An acidic surface beside a greasy one poses a divided problem: a binder must answer negative charge with positive charge or hydrogen bonds, yet also cover nonpolar side chains that offer neither. The target here, a stress-response A/B barrel domain-containing protein from bacteria, presents both, with a lysine close by. In what follows, structures and effects on binding alike are computed inferences, not observations.

Target: MITHVVMMKFKPEVCDNDIDELEALLDGLPDKIDEIQSYDFGRDLVGSDRSYNFALVSVFANRDTLKHYQEHPAHQVVVKKLGGMCEHIAVVDYRNAPYRQQDENEPDPLKRNDLFRRP

The starting binder was an antibody Fv, a heavy and a light variable domain, numbered sequentially along each chain.

Starting design: VH: QVQLQQPGTELVNPGASLKMSCKTSGYILADRKMHWVKQTPGQGLEWIGAIKPSLRRISYSQKFKGKATLTTDTSSSTAYMQLSSLTSEDSAVYYCARQYYGAMDYWGQGTSVTVSS VL: QIVLTQSPSSLAVSVGEKVTLSCKSSQSVNLGGSDLNLLAWYQQKSGRSPKLLLHWASTRYSGVPDRFTGSGSGTDFTLTISSVKAEDLAVYYCQQNLQYPYTFGGGTKLEIK

Predicted starting complex, target first:
């Protein structure tokens, strides 16, 4: 499984109606592209100096299905709209590690202070 | 072979709620969106909404927000629609239908709902 | 919302005749900048659920006879039955899936003389 994360920083002139149109396109995208396994998105709530305005989190079976998604005509319509709306787009694609079902009876590695020391 | 099985007929009182089932076989329920469609006798078809278990978002037509609630039980391969606060205007045939590139390739037989007056 | 208007509302033809059914959309259902038009056609026989005939305006669903063809783009679409059979007695619906809410036409009732 691959998780595809997109963060969008909109141009100053982007209004709520533009974002509403983007959401309407994104809502129907899983209907048109069978390779989409999970698809969630939304507007930023916090609005800090480091905040982007909008994010999409999506899941695909493998690199080939992600590629088919990216090349699909329905996705290309969204890409074109984002090109007109965004001053910056950031993307991360990472492999999902399935949650281990056996961990219900095993010690959580994170509770042993092994990996998540503060910087 | 793909099949969507719905109960045939439901008689209900005004003001009640009704939860109807759509039992699937021949494919994995979680892999495709399930659409729900209303058909009034002698009228056209109205899209109610769509649900897919892996998606957090459940989509509703504005007309049916607050009226219809879509859920699934993947362990029993069953999709559900609940209609609340039933009136005579809710008397119709209700279909579940499997998503196919934004169209609907397999349909249940439909549940005929009659709200007694 | 996108309104689909079908015409005629009903018609009667003889077996073997060519039939042309119209579906007009209040706005384009073309997937902008592509060859895809997001329109489907369904057949519904009395007492039965709809059956998918075509999607993307002209792409035949598996198992649908080749006498059923779709054409058109943008706002104007046509379902053609090249040589009607008695079993084609049904109501025919178009449906757009460009955007939510998905919408259907009012249907065309095809009768056999």
């Amino acid at each position: 499984m691959i998780t595809h994360v997109v963060m969008m920083k909109f141009k100053p002139e982007v209004c709520d109606n533009d974002i509403d149109e983007l959401e309407a396109l994104l809502d129907g995208l899983p209907d048109k592209i069978d390779e989409i396994q999970s698809y969630d998105f939304g507007r930023d709530l916090v609005g800090s100096d480091r905040s982007y305005n909008f994010a999409l989190v999506s899941v695909f079976a493998n690199r080939d299905t992600l590629k088919h998604y990216q090349e699909h005509p329905a996705h290309q319509v969204v890409v074109k709209k984002l090109g007109g709306m965004c001053e910056h787009i950031a993307v991360v694609d990472y492999r999902n590690a399935p949650y281990r079902q056996q961990d219900e009876n095993e010690p959580d590695p994170l509770k042993r202070n092994d990996l998540f020391r503060r910087p | 072979q793909v099949q969507l099985q719905q109960p045939g007929t439901e008689l209900v009182n005004p003001g009640a709620s009704l939860k109807m089932s759509c039992k699937t076989s021949g494919y994995i329920l979680a892999d495709r969106k399930m659409h729900w469609v209303k058909q009034t006798p002698g009228q056209g078809l109205e899209w109610i909404g769509a649900i897919k278990p892996s998606l957090r978002r459940i989509s509703y037509s504005q007309k049916f927000k607050g009226k219809a609630t879509l859920t699934t039980d993947t362990s029993s391969s069953t999709a559900y629609m609940q209609l609340s606060s039933l009136t005579s205007e809710d008397s119709a045939v209700y279909y579940c239908a499997r998503q196919y590139y934004g169209a609907m390739d397999y349909w249940g037989q439909g549940t005929s709902v009659t709200v007694s007056s | 919302q996108i309104v689909l208007t079908q015409s005629p509302s009903s018609l009667a033809v003889s077996v073997g005749e060519k039939v042309t059914l119209s579906c007009k959309s209040s706005q384009s259902v073309n997937l902008g900048g592509s060859d895809l038009n997001l329109l489907a056609w369904y057949q519904q026989k009395s007492g039965r659920s709809p059956k998918l005939l075509l999607h993307w305006a002209s792409t035949r669903y598996s198992g649908v006879p080749d006498r059923f063809t779709g054409s058109g783009s943008g706002t104007d679409f046509t379902l053609t039955i090249s040589s009607v059979k008695a079993e084609d007695l049904a109501v025919y619906y178009c449906q757009q899936n460009l955007q939510y809410p998905y919408t259907f036409g009012g249907g065309t009732k095809l009768e056999i003389k």

Binder residues carry the prefix H: or L:; residues without a prefix belong to the target. In the starting model, H:Lys33 and H:Gln99 engaged Asp31, H:Arg57 paired with Asp27, and L:Leu31 covered Pro73, Ala74 and Val77. Each round tested replacements on the running best, which changed only when a variant was predicted to improve on it.

## Round 1: H:p.Gly102Pro and L:p.Leu36Ile

This round placed proline in CDR-H3 and isoleucine in CDR-L1. The pair was predicted to diminish binding greatly, and the starting design remained the running best. H:Gly102 had only grazed Asp31, and L:Leu36 had no steady target contact. No reliable pose emerged for the variant, so its new contacts could not be read. Proline's rigidity may have disturbed the heavy-chain loop, but the two effects were not separated.

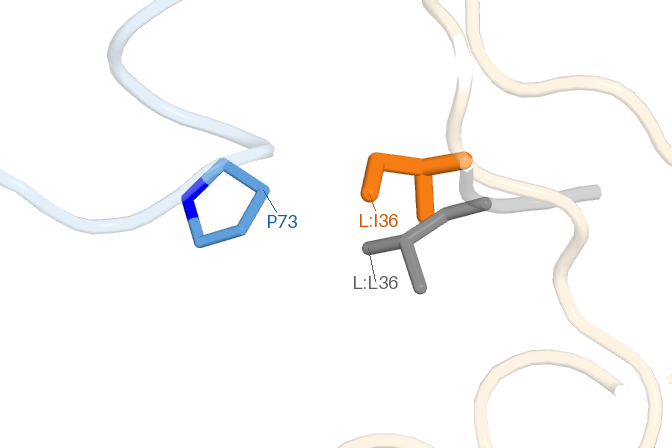
Close-up of L:p.Leu36Ile near Pro73, with the old side chain in gray, the new one in orange and the target residue in blue. Throughout, dashed lines are the polar contacts of just the one model drawn; the description keeps to bonds found in a majority of the models.

## Round 2: H:p.Gly102Tyr and L:p.Tyr102Asn

Here CDR-H3 gained a large aromatic side chain while CDR-L3 lost one. Computed binding went down sharply, and the running best stood. Before the change, H:Gly102 lay lightly against Asp31 and L:Tyr102 hydrogen-bonded to it. The model of the variant was too uncertain to show what replaced these contacts. The bulk added at H:102 was one plausible cause, the ring lost at L:102 another.

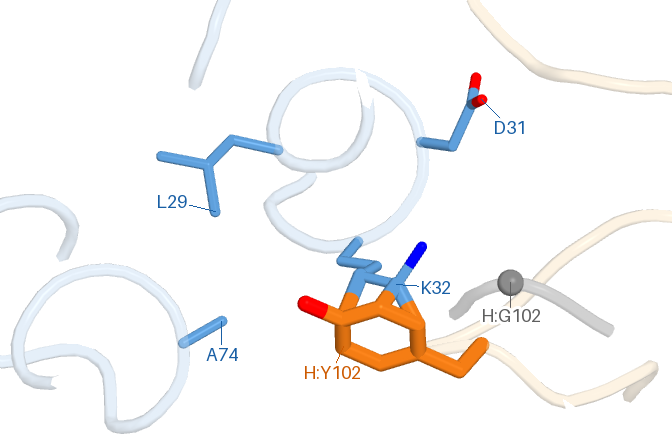
Close-up of H:p.Gly102Tyr, with Leu29, Asp31, Lys32 and Ala74 drawn.

## Round 3: H:p.Arg56His and L:p.Leu38Val

Histidine replaced arginine in CDR-H2, and valine replaced leucine in CDR-L1. The variant scored far below the running best, which was kept. H:Arg56 had formed a salt bridge with Asp40, while L:Leu38 had rested against Lys32. The new interface could not be placed with confidence. Histidine carries positive charge less dependably than arginine, which may have weakened the pairing with Asp40, though the shorter valine changed at the same time.

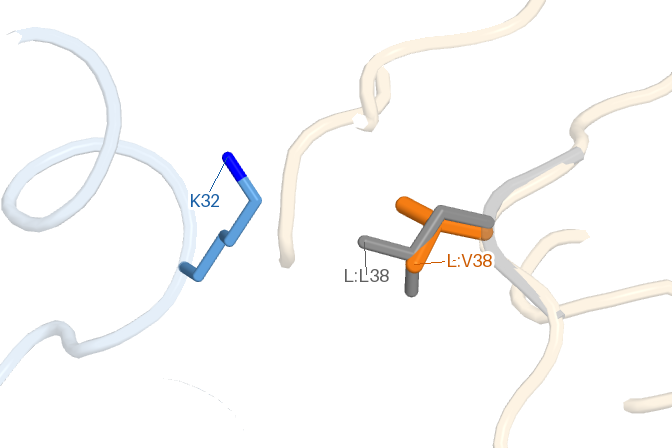
Close-up of L:p.Leu38Val beside Lys32, with the variant laid onto the earlier design's pose.

## Round 4: H:p.Arg57Ala and L:p.Asn97Ser

The heavy-chain replacement cut a long, charged CDR-H2 side chain down to a methyl group; the light-chain one exchanged two small polar residues in CDR-L3. Together they were predicted to bind much more weakly and were not carried forward. H:Arg57 had paired with Asp27 and lain against Phe41, and the backbone of L:Asn97 had hydrogen-bonded to Lys32. No dependable pose followed. Losing arginine's charge beside an aspartate probably hurt, but serine's share remained unknown.

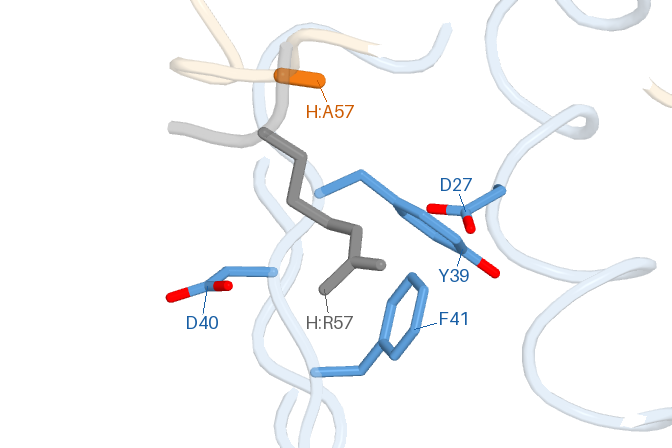
Close-up of H:p.Arg57Ala with Asp27, Tyr39, Asp40 and Phe41, the variant laid onto the earlier design's pose.

## Round 5: H:p.His35Tyr and H:p.Gln99Glu

Both replacements fell in the heavy chain, one in CDR-H1 and one in CDR-H3. The pair came out far behind in the prediction, leaving the running best unchanged. H:His35 had made only slight contact with Asp31. The side chain of H:Gln99 had hydrogen-bonded to the Asp31 backbone and packed on that residue. The variant's pose was unreliable, but glutamate would have brought negative charge toward an aspartate, a likely source of repulsion.

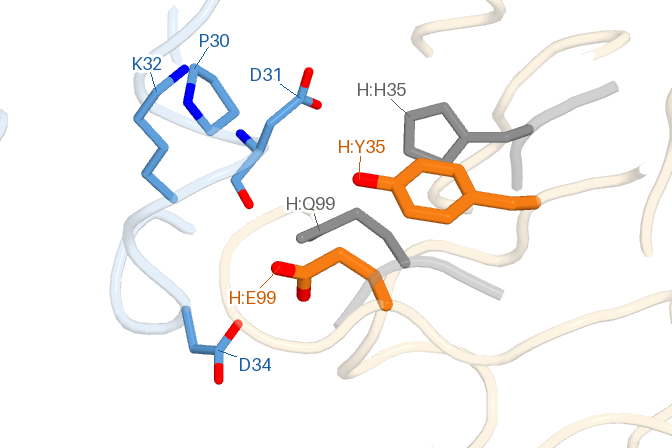
Close-up of H:p.Gln99Glu and H:p.His35Tyr, with Pro30, Asp31, Lys32 and Asp34 drawn.

## Round 6: L:p.Leu31Gly and L:p.Gly32Met

These neighbors in CDR-L1 in effect moved a nonpolar side chain one position along. Computed binding fell by a large margin, and the running best was retained. L:Leu31 had covered Pro73, Ala74 and Val77, whereas L:Gly32 had touched Val77 only lightly. Without a trustworthy pose, methionine's contacts stayed unknown. The result suggested that a nonpolar side chain at L:32 could not stand in for one at L:31.

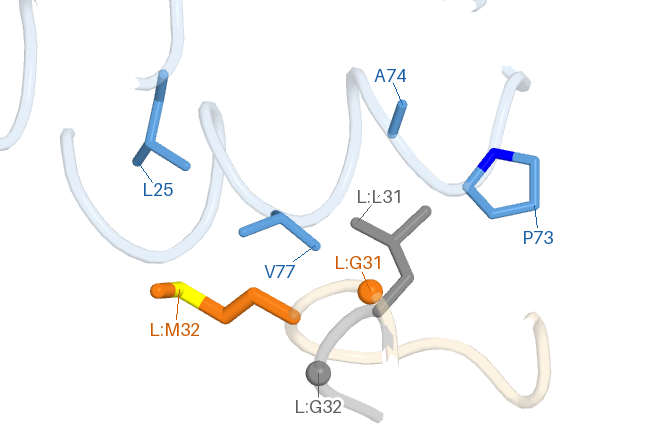
Close-up of L:p.Gly32Met and L:p.Leu31Gly with Leu25, Pro73, Ala74 and Val77, the variant laid onto the earlier design's pose.

## Round 7: H:p.Lys33Ala and H:p.Gln99Asn

Alanine removed a charge from CDR-H1, while asparagine shortened the amide side chain in CDR-H3. Predicted binding was essentially unchanged, so the pair was not adopted. H:Lys33 had packed on Asp31 and formed a salt bridge with it; H:Ala33 scarcely reached it. H:Asn99 kept both the hydrogen bond to the Asp31 backbone and the packing, and H:Arg56 gained packing on Asp40. These retained and added contacts may have offset the lost salt bridge.

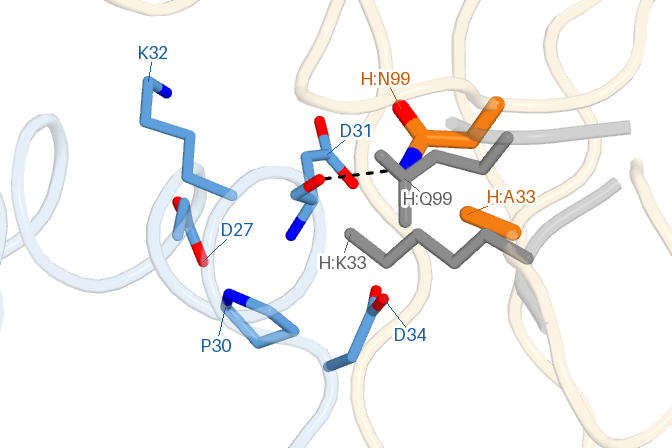
Close-up of H:p.Gln99Asn and H:p.Lys33Ala, with Asp27, Pro30, Asp31, Lys32 and Asp34 drawn.

## Round 8: H:p.Lys33Phe and L:p.Tyr100Arg

This round put an aromatic ring in CDR-H1 and a positive charge in CDR-L3. The combination was predicted to boost binding and became the running best. H:Phe33 still packed on Asp31 but gave up lysine's salt bridge. L:Tyr100 had hydrogen-bonded to Asp31 and packed on Asp27 and Gly28; L:Arg100 instead packed on Asp31 and formed a salt bridge with it. The pose shifted, and H:Arg57 also paired with Asp31, while L:Leu31 lost its packing on Pro73. Positive charge supplied from new directions plausibly favored the variant.

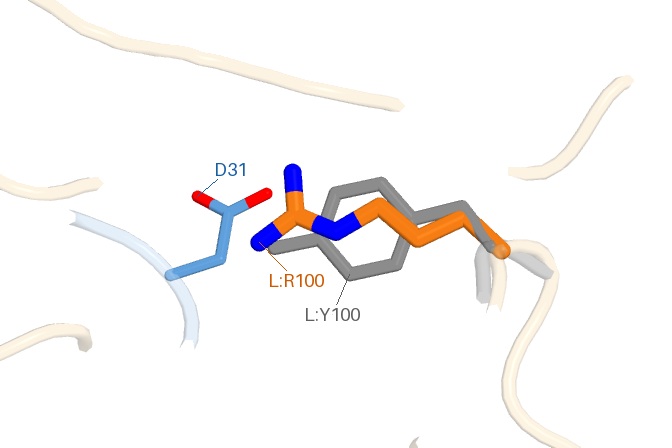
Close-up of L:p.Tyr100Arg at Asp31, with the old binder laid onto the new pose.

## Round 9: H:p.Gln99Asn and H:p.Tyr101Asn

Two asparagines entered CDR-H3. The variant was predicted to bind more tightly and became the running best. H:Asn99 preserved glutamine's hydrogen bonds to the Asp31 backbone and to Asp34. H:Tyr101 had hydrogen-bonded to Glu35 and Asp34, the latter through its backbone, and had packed on Glu35 and His72; H:Asn101 kept only a hydrogen bond to His72. Elsewhere, H:Gly102 gained a backbone-to-backbone hydrogen bond with Asp31, H:Phe33 packed on Pro30, and L:Leu31 reached Leu25. The smaller residue at H:101 may have let the loop settle closer.

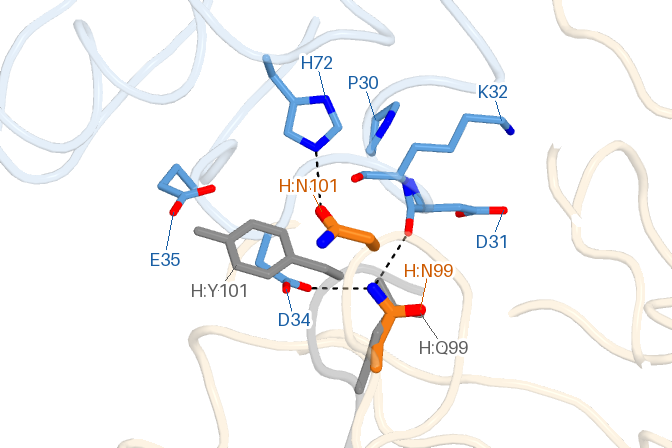
Close-up of H:p.Tyr101Asn and H:p.Gln99Asn, with Pro30, Asp31, Lys32, Asp34, Glu35 and His72 drawn.

## Round 10: L:p.Leu36Trp and L:p.Arg100Lys

Tryptophan enlarged a nonpolar CDR-L1 side chain, and lysine replaced arginine in CDR-L3 without changing its charge. Computed binding dropped steeply, so neither replacement was kept. L:Trp36 held the packing on Pro73 but lost that on Ala74. L:Lys100 retained the salt bridge with Asp31. Nearby, L:Leu31 lost Leu25 and Lys32, and L:Ser34 lost Val77. Crowding by the larger ring was a reasonable inference, though lysine may also have contributed.

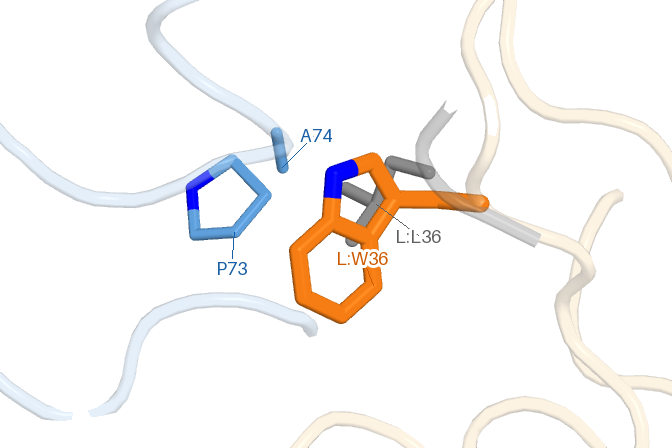
Close-up of L:p.Leu36Trp against Pro73 and Ala74.

## Round 11: H:p.Lys52Arg and H:p.Asn99His

One positive residue replaced another in CDR-H2, and an imidazole ring replaced an amide in CDR-H3. The pair scored far below the running best, which stayed in place. H:Arg52 repeated lysine's hydrogen bonds to the backbones of Asp34 and Ile36. H:His99 kept the bond to the Asp31 backbone and packed on that residue, but lost the bond to Asp34. The H:Gly102 backbone bond and L:Tyr102 packing, both at Asp31, also disappeared. Histidine's different size and shape may have displaced the loop.

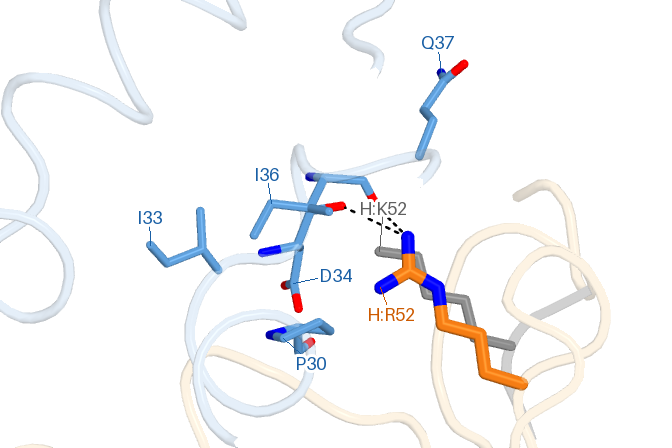
Close-up of H:p.Lys52Arg, with Pro30, Ile33, Asp34, Ile36 and Gln37 drawn.

## Round 12: H:p.Asp31Asn and H:p.Phe33Val

Both changes lay in CDR-H1: one removed a negative charge, the other an aromatic ring. The prediction showed no meaningful difference, and the running best was kept. H:Asn31 packed on Gln37, where H:Asp31 had made only faint contact. H:Val33 touched Pro30 and Asp31 far less than phenylalanine had. H:Lys52 exchanged its bond to the Asp34 backbone for one to Pro30, while H:Leu55 gained packing on Tyr39. Gains and losses appeared to balance.

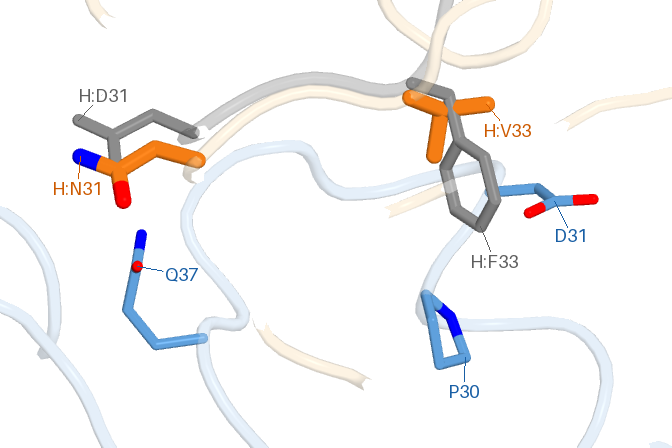
Close-up of H:p.Phe33Val and H:p.Asp31Asn, with Pro30, Asp31 and Gln37 drawn.

## Round 13: H:p.Phe33Trp and H:p.Asn101Tyr

This variant enlarged one aromatic residue in CDR-H1 and restored the original tyrosine in CDR-H3. It was predicted to bind much more weakly and was set aside. H:Trp33 packed on Asp31 and hydrogen-bonded to the Pro30 backbone. H:Tyr101 hydrogen-bonded to Glu35 and His68 and packed on His72. Yet L:Leu31 lost Lys32, and L:Tyr102 lost its packing on Asp31. The new contacts alone did not explain so large a decline; added bulk may have disturbed the light chain's fit.

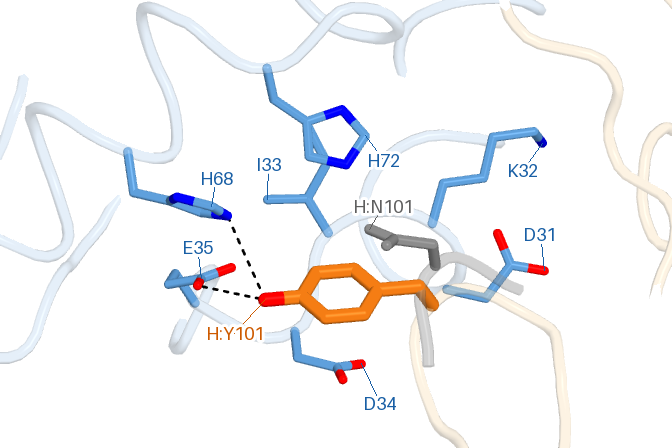
Close-up of H:p.Asn101Tyr, with Asp31, Lys32, Ile33, Asp34, Glu35, His68 and His72 drawn.

## Round 14: L:p.Asn37Leu and L:p.Tyr102Phe

Leucine replaced a polar CDR-L1 residue, and phenylalanine removed a hydroxyl group from CDR-L3. The pair came out ahead in the prediction and became the running best. Neither residue at L:37 made steady target contact. L:Phe102 gave up tyrosine's hydrogen bond to Asp31 but kept the packing, while H:Arg57 lost its packing on Pro30. The ring at L:102 thus seemed more important than the hydroxyl, although the contacts did not account for the gain, and leucine's role was unresolved.

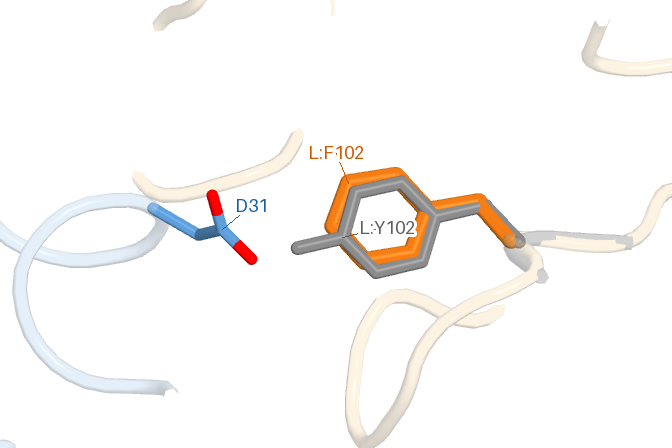
Close-up of L:p.Tyr102Phe at Asp31, with the old binder laid onto the new pose.

## Round 15: H:p.Ser54Ala and L:p.Gln99Lys

A hydroxyl group left CDR-H2, and a positive charge entered CDR-L3. Predicted binding held level, so the replacements were not adopted. Both H:Ser54 and H:Ala54 only skimmed Gln37, and neither residue at L:99 engaged the target steadily. L:Leu36 gained packing on Val77 as the backbone of H:Asn101 lost its hydrogen bond to Asp34. The small change at H:54 and the remote charge at L:99 fitted the flat result.

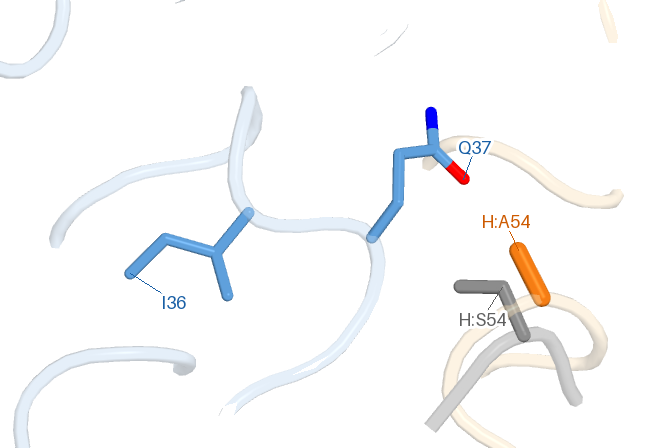
Close-up of H:p.Ser54Ala, with Ile36 and Gln37 drawn.

## Round 16: H:p.Ile28Thr and L:p.Gln99Lys

Threonine replaced isoleucine in CDR-H1, alongside lysine in CDR-L3. The variant scored neither clearly above nor clearly below the running best, which remained unchanged. None of the old or new side chains made steady target contact, so a negligible effect was unsurprising.

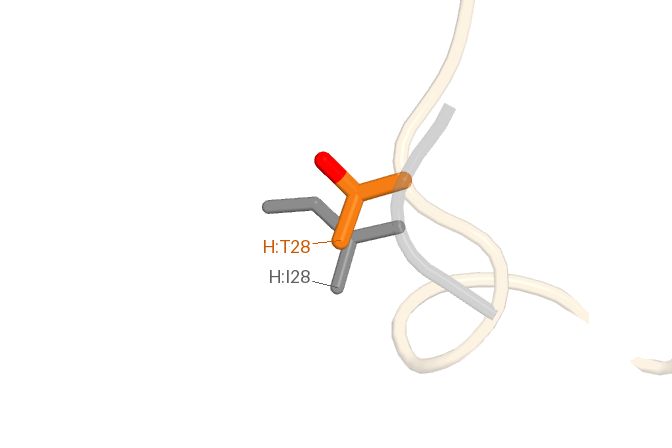
Close-up of H:p.Ile28Thr, with no target residue close enough to be drawn.

## The resulting design

The design from round 14 was the overall best, and it was predicted to bind far more tightly than the starting one. It carried H:p.Lys33Phe, H:p.Gln99Asn, H:p.Tyr101Asn, L:p.Asn37Leu, L:p.Tyr100Arg and L:p.Tyr102Phe.

Final design: VH: QVQLQQPGTELVNPGASLKMSCKTSGYILADRFMHWVKQTPGQGLEWIGAIKPSLRRISYSQKFKGKATLTTDTSSSTAYMQLSSLTSEDSAVYYCARNYNGAMDYWGQGTSVTVSS VL: QIVLTQSPSSLAVSVGEKVTLSCKSSQSVNLGGSDLLLLAWYQQKSGRSPKLLLHWASTRYSGVPDRFTGSGSGTDFTLTISSVKAEDLAVYYCQQNLQRPFTFGGGTKLEIK

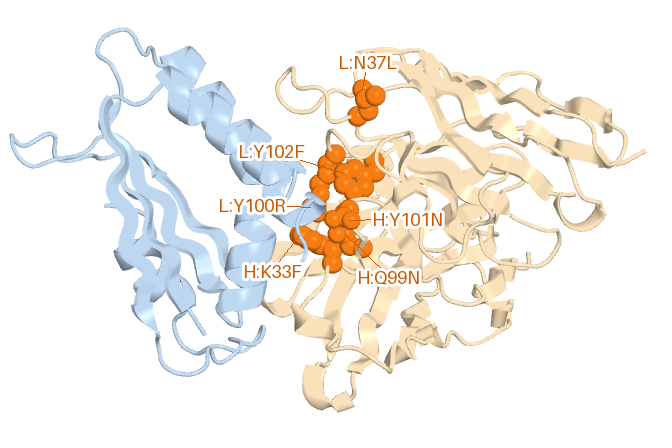
The whole final complex, with the target in pale blue, the binder in pale orange and the side chains that differ from the start as orange spheres.

## What this target wanted from a binder

The predictions favored surrounding Asp31 with complementary contacts. In the final model, L:Arg100 supplied positive charge, H:Asn99 bonded to the Asp31 backbone and to Asp34, and L:Phe102 provided an aromatic surface. Glutamate at H:99 was disfavored, as was histidine there, though each was tested with a partner. Lysine at L:100 kept the salt bridge yet belonged to a losing pair, so charge alone did not guarantee success.

Arginine at H:57 suited Asp27, and the predictions favored keeping it. H:33 was more tolerant: phenylalanine featured in an improved pair, but alanine and valine each appeared in neutral ones, while tryptophan accompanied a large loss. At H:101, asparagine was favored over tyrosine in two separate pairings. Glycine at H:102 was best left alone, since both proline and tyrosine coincided with steep declines.

Against Pro73, Ala74 and Val77, the predictions favored leucine at L:31 and L:36. Glycine at the first, and isoleucine or tryptophan at the second, all belonged to much weaker variants. H:28, H:54 and L:99 offered little leverage. Because every round paired two replacements, these preferences are best treated as hypotheses to test one residue at a time.